Nanobody design against an Xre/MbcA/ParS-like antitoxin domain

A phenylalanine set among aspartates on a short helix was the most distinctive residue of the site, a largely helical surface of the antitoxin Xre/MbcA/ParS-like toxin-binding domain-containing protein from Azospirillaceae. The binder was a 126-residue nanobody, numbered sequentially along its chain. All structures and binding effects here, however believable, were computed and not measured.

Target: MLDFNAMLDSDAAFDRAVEVLGTVERAMDWMQCKDSALGARPRDLVNTGDGLAQVLHCLRRIELDQRV

Starting nanobody: QVQLVESGGGLVQAGDSLRLSCAASGRTSTIYRMAWFRQAPGKEREFVAAINGVDDKTYYADSVRGRFTISKDNAKNTVNLRMNSLKSEDTAIYYCAADLRPRGRLGLEPSGYDYWGQGTQVTVSS

Predicted starting complex, target first:
């Protein structure tokens, strides 16, 4: 089996970031910079134990601030 | 608009190493994933390796894992494929591909990639 699950985790986080932040450029930037709420770069969390859930949760909080 | 140009192909002997490069130009800031595919005569194009721009995570087909290394030079928007311990079954045209947005499991298939290079021939003789 290829590293398909790890690829899907990174893909899922990025897809959500694009949806929430509006552009690929913003999503790329957000993933690569330390986020104060996460205490880490999202790119460093997405392939760790609970890190993907933390990243997705952070994105949902950002989304609720924007979409309501 | 993204343009991809491969280089580094050639004729080598089994056991040799070879380094392929793929230079990206144009709107390269929107590239999410770069990948190498290969196509041997009479076969379908198959996934070899990929690297995500967002987290530098790498992925390899089982047939090349441990022998090939994909890497990225962020300053040059260049992706390299270092191929060690080459075998005759590695003979193929190698294509660089770029994906601007993930499409789930299609990242392992040619249809998941938006931009392609022209291909570079690698021939491994016994």
């Amino acid at each position: 089996m290829l590293d398909f699950n790890a690829m899907l985790d990174s893909d899922a986080a990025f897809d959500r970031a694009v949806e929430v932040l509006g552009t690929v450029e913003r999503a790329m930037d957000w993933m690569q910079c330390k986020d104060s709420a996460l205490g880490a770069r999202p790119r460093d969390l997405v392939n760790t134990g609970d890190g993907l859930a933390q990243v997705l949760h952070c994105l949902r909080r950002i989304e609720l601030d924007q979409r309501v | 608009q993204v343009q991809l140009v491969e280089s580094g192909g050639g004729l080598v002997q089994a056991g040799d190493s070879l380094r392929l490069s793929c230079a990206a130009s144009g709107r390269t800031s929107t590239i999410y994933r770069m990948a190498w595919f290969r196509q041997a005569p009479g076969k379908e194009r198959e996934f070899v390796a990929a690297i995500n721009g967002v987290d530098d995570k790498t992925y390899y087909a089982d047939s090349v894992r441990g022998r090939f290394t994909i890497s990225k030079d962020n300053a040059k928007n260049t992706v390299n494929l270092r191929m060690n311990s080459l075998k005759s079954e590695d003979t193929a045209i190698y294509y660089c591909a770029a994906d601007l947005r993930p499409r789930g499991r299609l990242g392992l298939e040619p249809s998941g990639y938006d931009y392609w290079g022209q291909g570079t021939q690698v021939t491994v003789s016994s």

Each trial made one change to the parent, the best design up to that point, and was compared with it. The starting nanobody could not be placed reliably on the target.

Trial 1. Tyr32→His in CDR1 gave a poorer predicted binder. Histidine offered a smaller, more polar ring, but neither version had a dependable pose, so no contact could explain the difference.

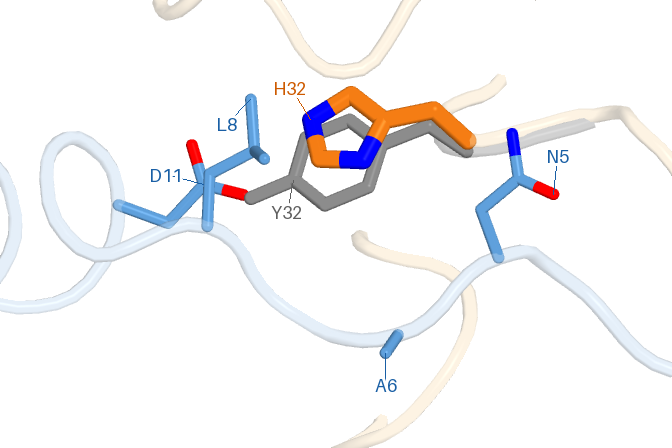
Tyr32→His near target Ala6, Leu8 and Asp11, with the parent overlaid on the new pose, the old side chain gray, the new one orange and target residues blue. In every panel, a dashed line is a polar contact in that particular model; only those that persist from model to model count as bonds in the text.

Trial 2. Asp55→Lys in CDR2 was expected to hurt. It replaced a short acid with a long, positively charged side chain, and the nanobody's position remained uncertain.

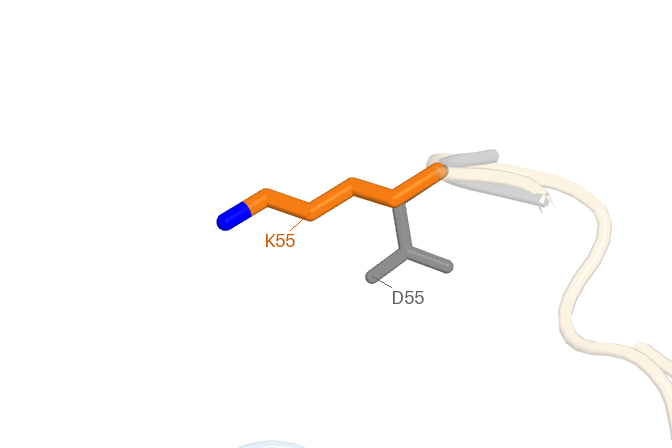
Asp55→Lys, with the parent overlaid on the new pose and no target residue near enough to draw.

Trial 3. Val54→Ser, also in CDR2, came out behind in the prediction. A branched hydrophobic group gave way to a small polar one, again with no trustworthy contacts to compare.

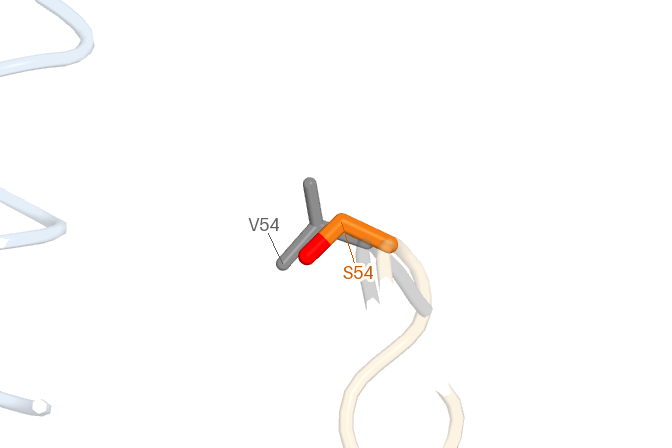
Val54→Ser, with the parent overlaid on the new pose and no target residue within drawing range.

Trial 4. Arg33→Tyr in CDR1 was predicted to diminish binding. Losing a positive charge may have been unhelpful against an acidic target, though the models were too uncertain to show it.

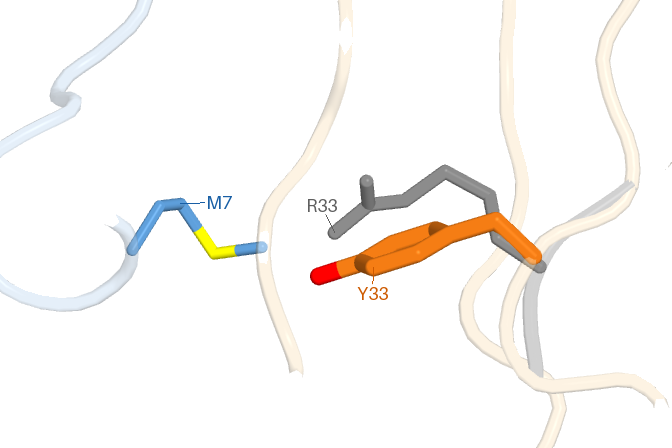
Arg33→Tyr beside target Met7, with the parent overlaid on the new pose.

Trial 5. Arg105→Tyr in CDR3 was inferior by the score. The same exchange of charge for a ring, made in a different loop, left the pose unresolved.

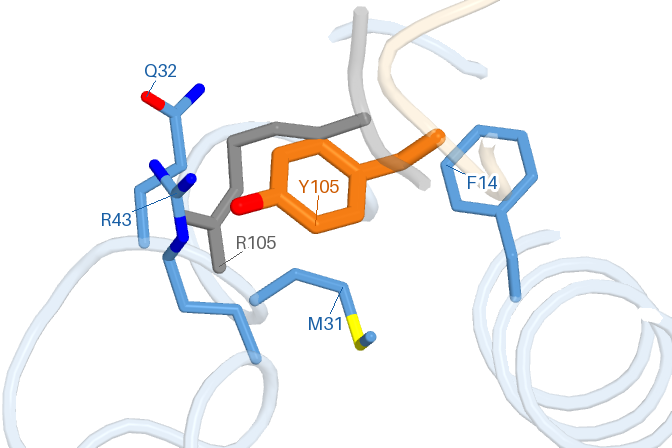
Arg105→Tyr near target Phe14, Met31, Gln32 and Arg43, with the parent overlaid on the new pose.

Trial 6. Tyr32→Ile was expected to hurt. Isoleucine had neither tyrosine's ring nor its hydroxyl, and no reliable placement emerged. The starting sequence remained the parent.

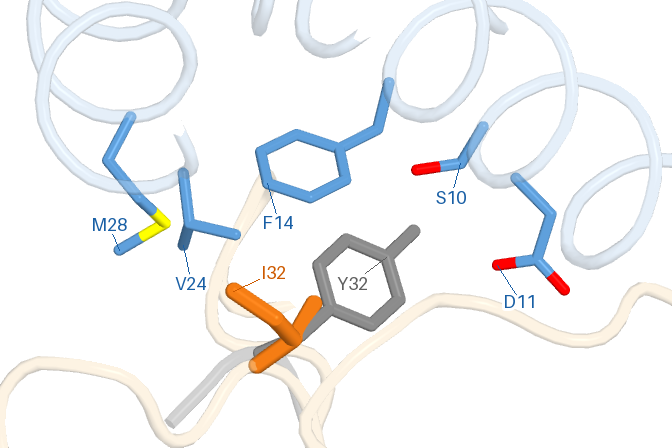
Tyr32→Ile with target Ser10, Asp11, Phe14, Val24 and Met28.

Trial 7. Leu106→Thr in CDR3 made a far better predicted binder and became the parent. The nanobody now had a defined position on the target, yet Thr106 only grazed target Phe4. So light a contact did not explain the gain; the smaller, more polar residue may have changed how the loop sat.

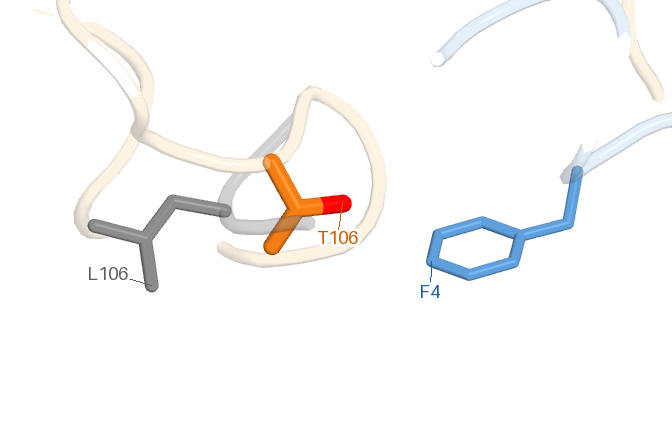
Leu106→Thr beside target Phe4.

Trial 8. Asp55→Phe was predicted to boost binding and was kept. Asp55 had rested against target Arg43, with a backbone hydrogen bond to it. The ring reached a broader patch, made of target Ser10, Phe14, Met31, Arg43 and Val46, and binder Asp56 also settled against Arg43. Covering this mostly nonpolar surface probably outweighed two losses elsewhere: binder Tyr32's hydrogen bond to the target Ser10 backbone and binder Arg33's contact with target Met7.

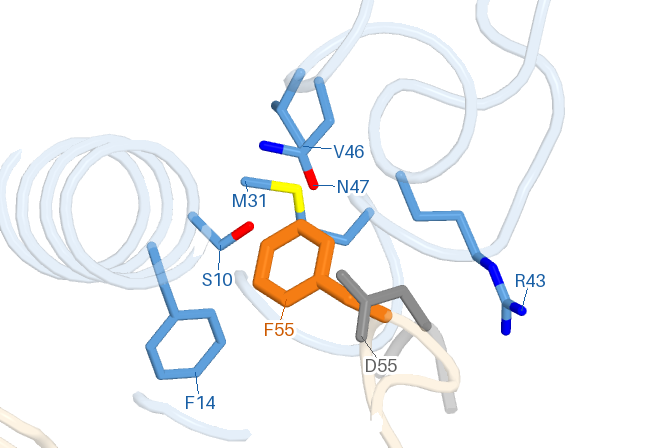
Asp55→Phe among target Ser10, Phe14, Met31, Arg43 and Val46.

Trial 9. Val54→Glu came out far behind in the prediction. Valine had nestled against target Phe14, Met28 and Met31 while its backbone hydrogen-bonded to target Arg43. With glutamate, the model no longer placed the nanobody reliably. Burying a charge among these nonpolar side chains was probably costly, and the earlier serine result also fitted a preference for a hydrophobic residue.

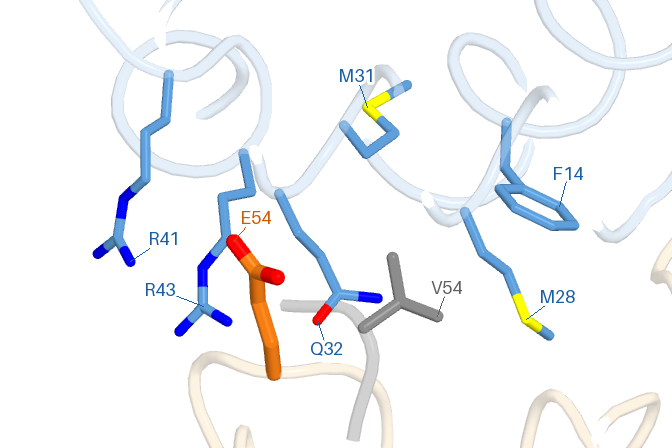
Val54→Glu overlaid on the parent's pose, with target Phe14, Met28, Met31 and Arg43.

Trial 10. Phe55→Asn was inferior by the score. Asparagine gave up the ring's packing and made just a backbone hydrogen bond to target Arg43, much as aspartate had. Binder Asp56 lost its contact with that arginine, while binder Tyr32 gained hydrogen bonds to the backbone of target Ser10 and Asp11. These apparently could not make up for uncovering the hydrophobic patch.

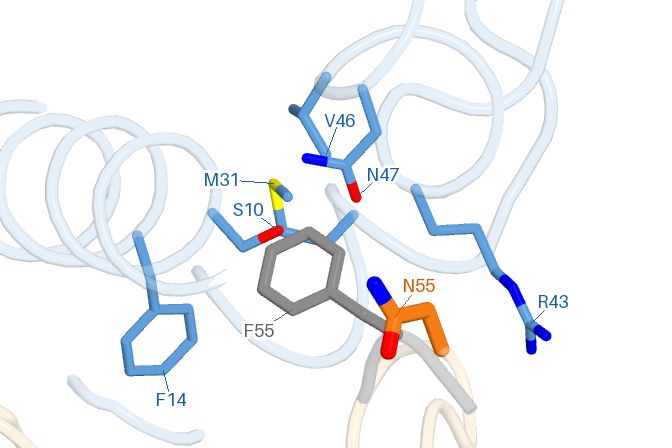
Phe55→Asn with target Ser10, Phe14, Met31, Arg43 and Val46.

Trial 11. Pro102→Ser in CDR3 was expected to help and was carried forward. Proline had lain against target Asp11, Phe14 and Asp15, whereas serine made no lasting contact. Binder Arg103 and Gly104 also lost their backbone hydrogen bonds to Asp15, and binder Arg101 shifted from target Val18 to Phe14. The lost contacts made the gain hard to explain, though removing proline's backbone constraint may have let the loop and Arg101 sit more comfortably.

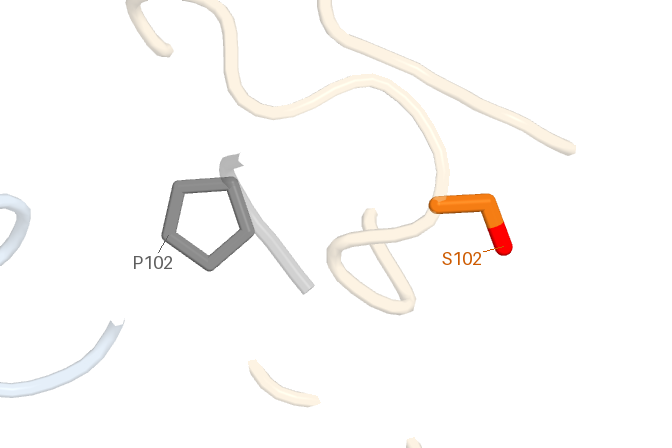
Pro102→Ser, with the parent overlaid on the new pose and no target residue close enough to appear.

Trial 12. Tyr59→Phe in CDR2 came out about level in the prediction, and the parent was retained. Tyrosine had leaned on target Met7; phenylalanine kept that contact and added target Asp3 and Phe4. The hydroxyl seemed dispensable, and the wider contact brought no evident benefit.

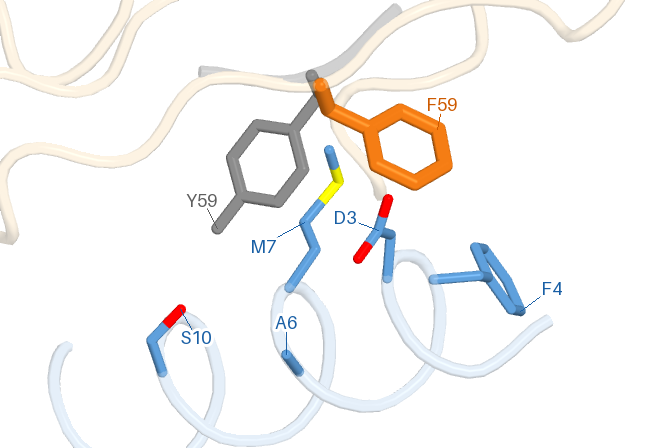
Tyr59→Phe with target Asp3, Phe4 and Met7.

Trial 13. Phe55→Met was predicted to diminish binding sharply. The ring's contacts with target Ser10, Phe14, Met31, Arg43 and Val46 gave way to an uncertain pose. Methionine fared badly despite being hydrophobic, which suggested that the flat, rigid shape of phenylalanine mattered too. It did not explain why the polar residues had held a pose here when methionine did not.

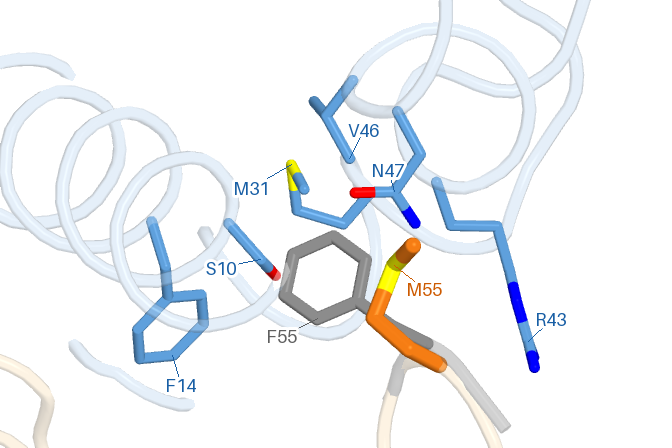
Phe55→Met with target Ser10, Phe14, Met31, Arg43 and Val46.

Trial 14. Lys57→Gly in CDR2 left predicted binding about the same and was not adopted. Lysine had only brushed target Asn47, and glycine made no persistent contact. Binder Asp56 also stopped packing against target Arg43. The long lysine side chain appeared to have contributed little.

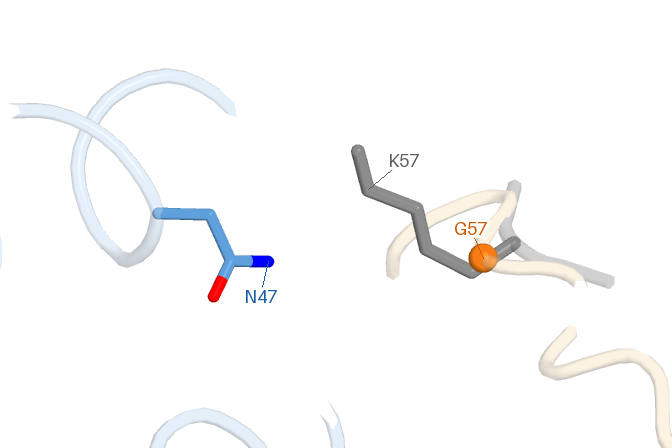
Lys57→Gly beside target Asn47.

Trial 15. Arg101→Leu in CDR3 gave a much poorer predicted binder. Arginine had done two jobs, lying against target Phe14 and forming a salt bridge with target Asp15. Leucine did neither and touched target Val24 instead, while binder Tyr32 picked up contact with target Asp11. This edge of the site, where a ring adjoined acidic groups, seemed to need both arginine's reach and its charge.

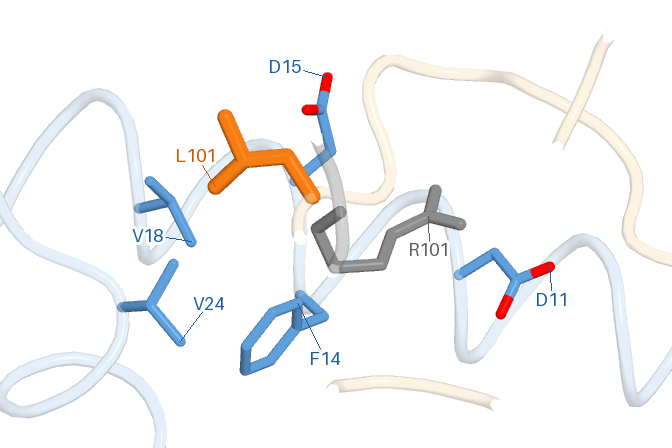
Arg101→Leu with target Asp11, Phe14, Asp15, Val18 and Val24.

Trial 16. Tyr59→Met was far inferior by the score. Methionine kept the contact with target Met7 and added target Leu2, so the contacts alone did not account for the drop. Since phenylalanine had been tolerated, an aromatic ring was probably what this position required.

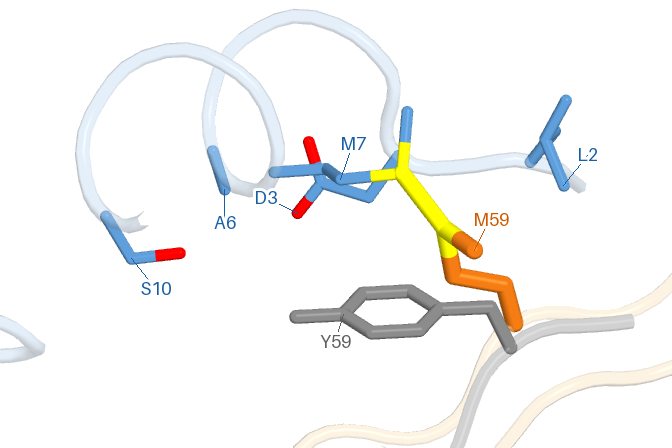
Tyr59→Met with target Leu2, Asp3 and Met7.

Trial 17. Lys57→Asn came out ahead in the prediction and was kept. Where lysine had hardly reached target Asn47, the short amide, able both to donate and to accept hydrogen bonds, linked to Asn47 and target Ser10. Two salt bridges also appeared, from binder framework Arg65 to target Asp3 and from binder Arg101 to target Asp11. Binder Val54 lost its packing on target Phe14, as did binder Asp56 on target Arg43. Because glycine had made no difference, the gain probably came from what asparagine added and not from removing lysine.

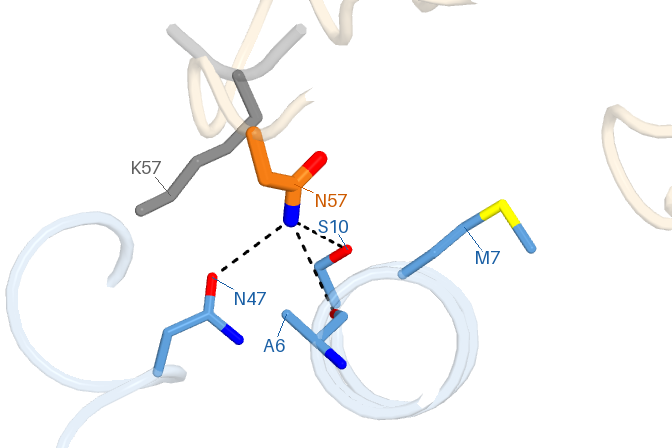
Lys57→Asn with target Ala6, Met7, Ser10 and Asn47.

The best design overall carried Asp55→Phe/Lys57→Asn/Pro102→Ser/Leu106→Thr. It was a far better predicted binder than the starting nanobody, and its interface was modelled with confidence.

Final nanobody: QVQLVESGGGLVQAGDSLRLSCAASGRTSTIYRMAWFRQAPGKEREFVAAINGVFDNTYYADSVRGRFTISKDNAKNTVNLRMNSLKSEDTAIYYCAADLRSRGRTGLEPSGYDYWGQGTQVTVSS

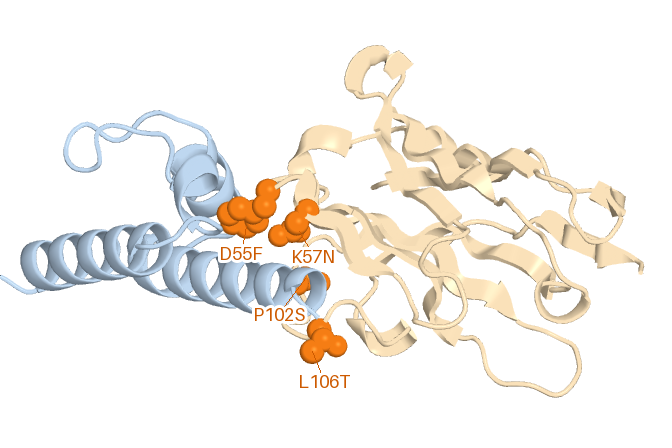
The whole final complex, with the target pale blue, the nanobody pale orange and the side chains that differ from the start shown as orange spheres.

The predictions favored a hydrophobic center supplied by CDR2. Binder Val54 covered target Met28 and Met31, and the ring of Phe55 spanned target Ser10, Phe14, Met31, Arg43 and Val46. A second aromatic, tyrosine or phenylalanine at binder position 59, suited the surface around target Met7. Between them, a short amide at position 57 could hydrogen-bond to target Ser10 and Asn47.

Around that center, the models favored complementary charges, with the clearest evidence for binder Arg101, which lay on target Phe14 and paired with Asp11 and Asp15. The final model also joined binder Arg27, Arg33 and Arg65 to target Glu25, Asp11 and Asp3 respectively, and binder Asp56 to target Arg43, although no trial tested these pairs in a settled pose. Binder Tyr32 hydrogen-bonded to target Asp11 and rested on Phe14, and binder Leu108 touched target Met7. In CDR3, serine at 102 and threonine at 106 were preferred despite making little direct contact, perhaps for their effect on loop shape.

The changes to avoid, by these predictions, were polar or charged residues at binder positions 54 and 55, methionine in place of the rings at 55 and 59, and leucine in place of Arg101. Histidine or isoleucine at 32 and tyrosine at 33 or 105 were also disfavored, though only in designs whose pose was uncertain.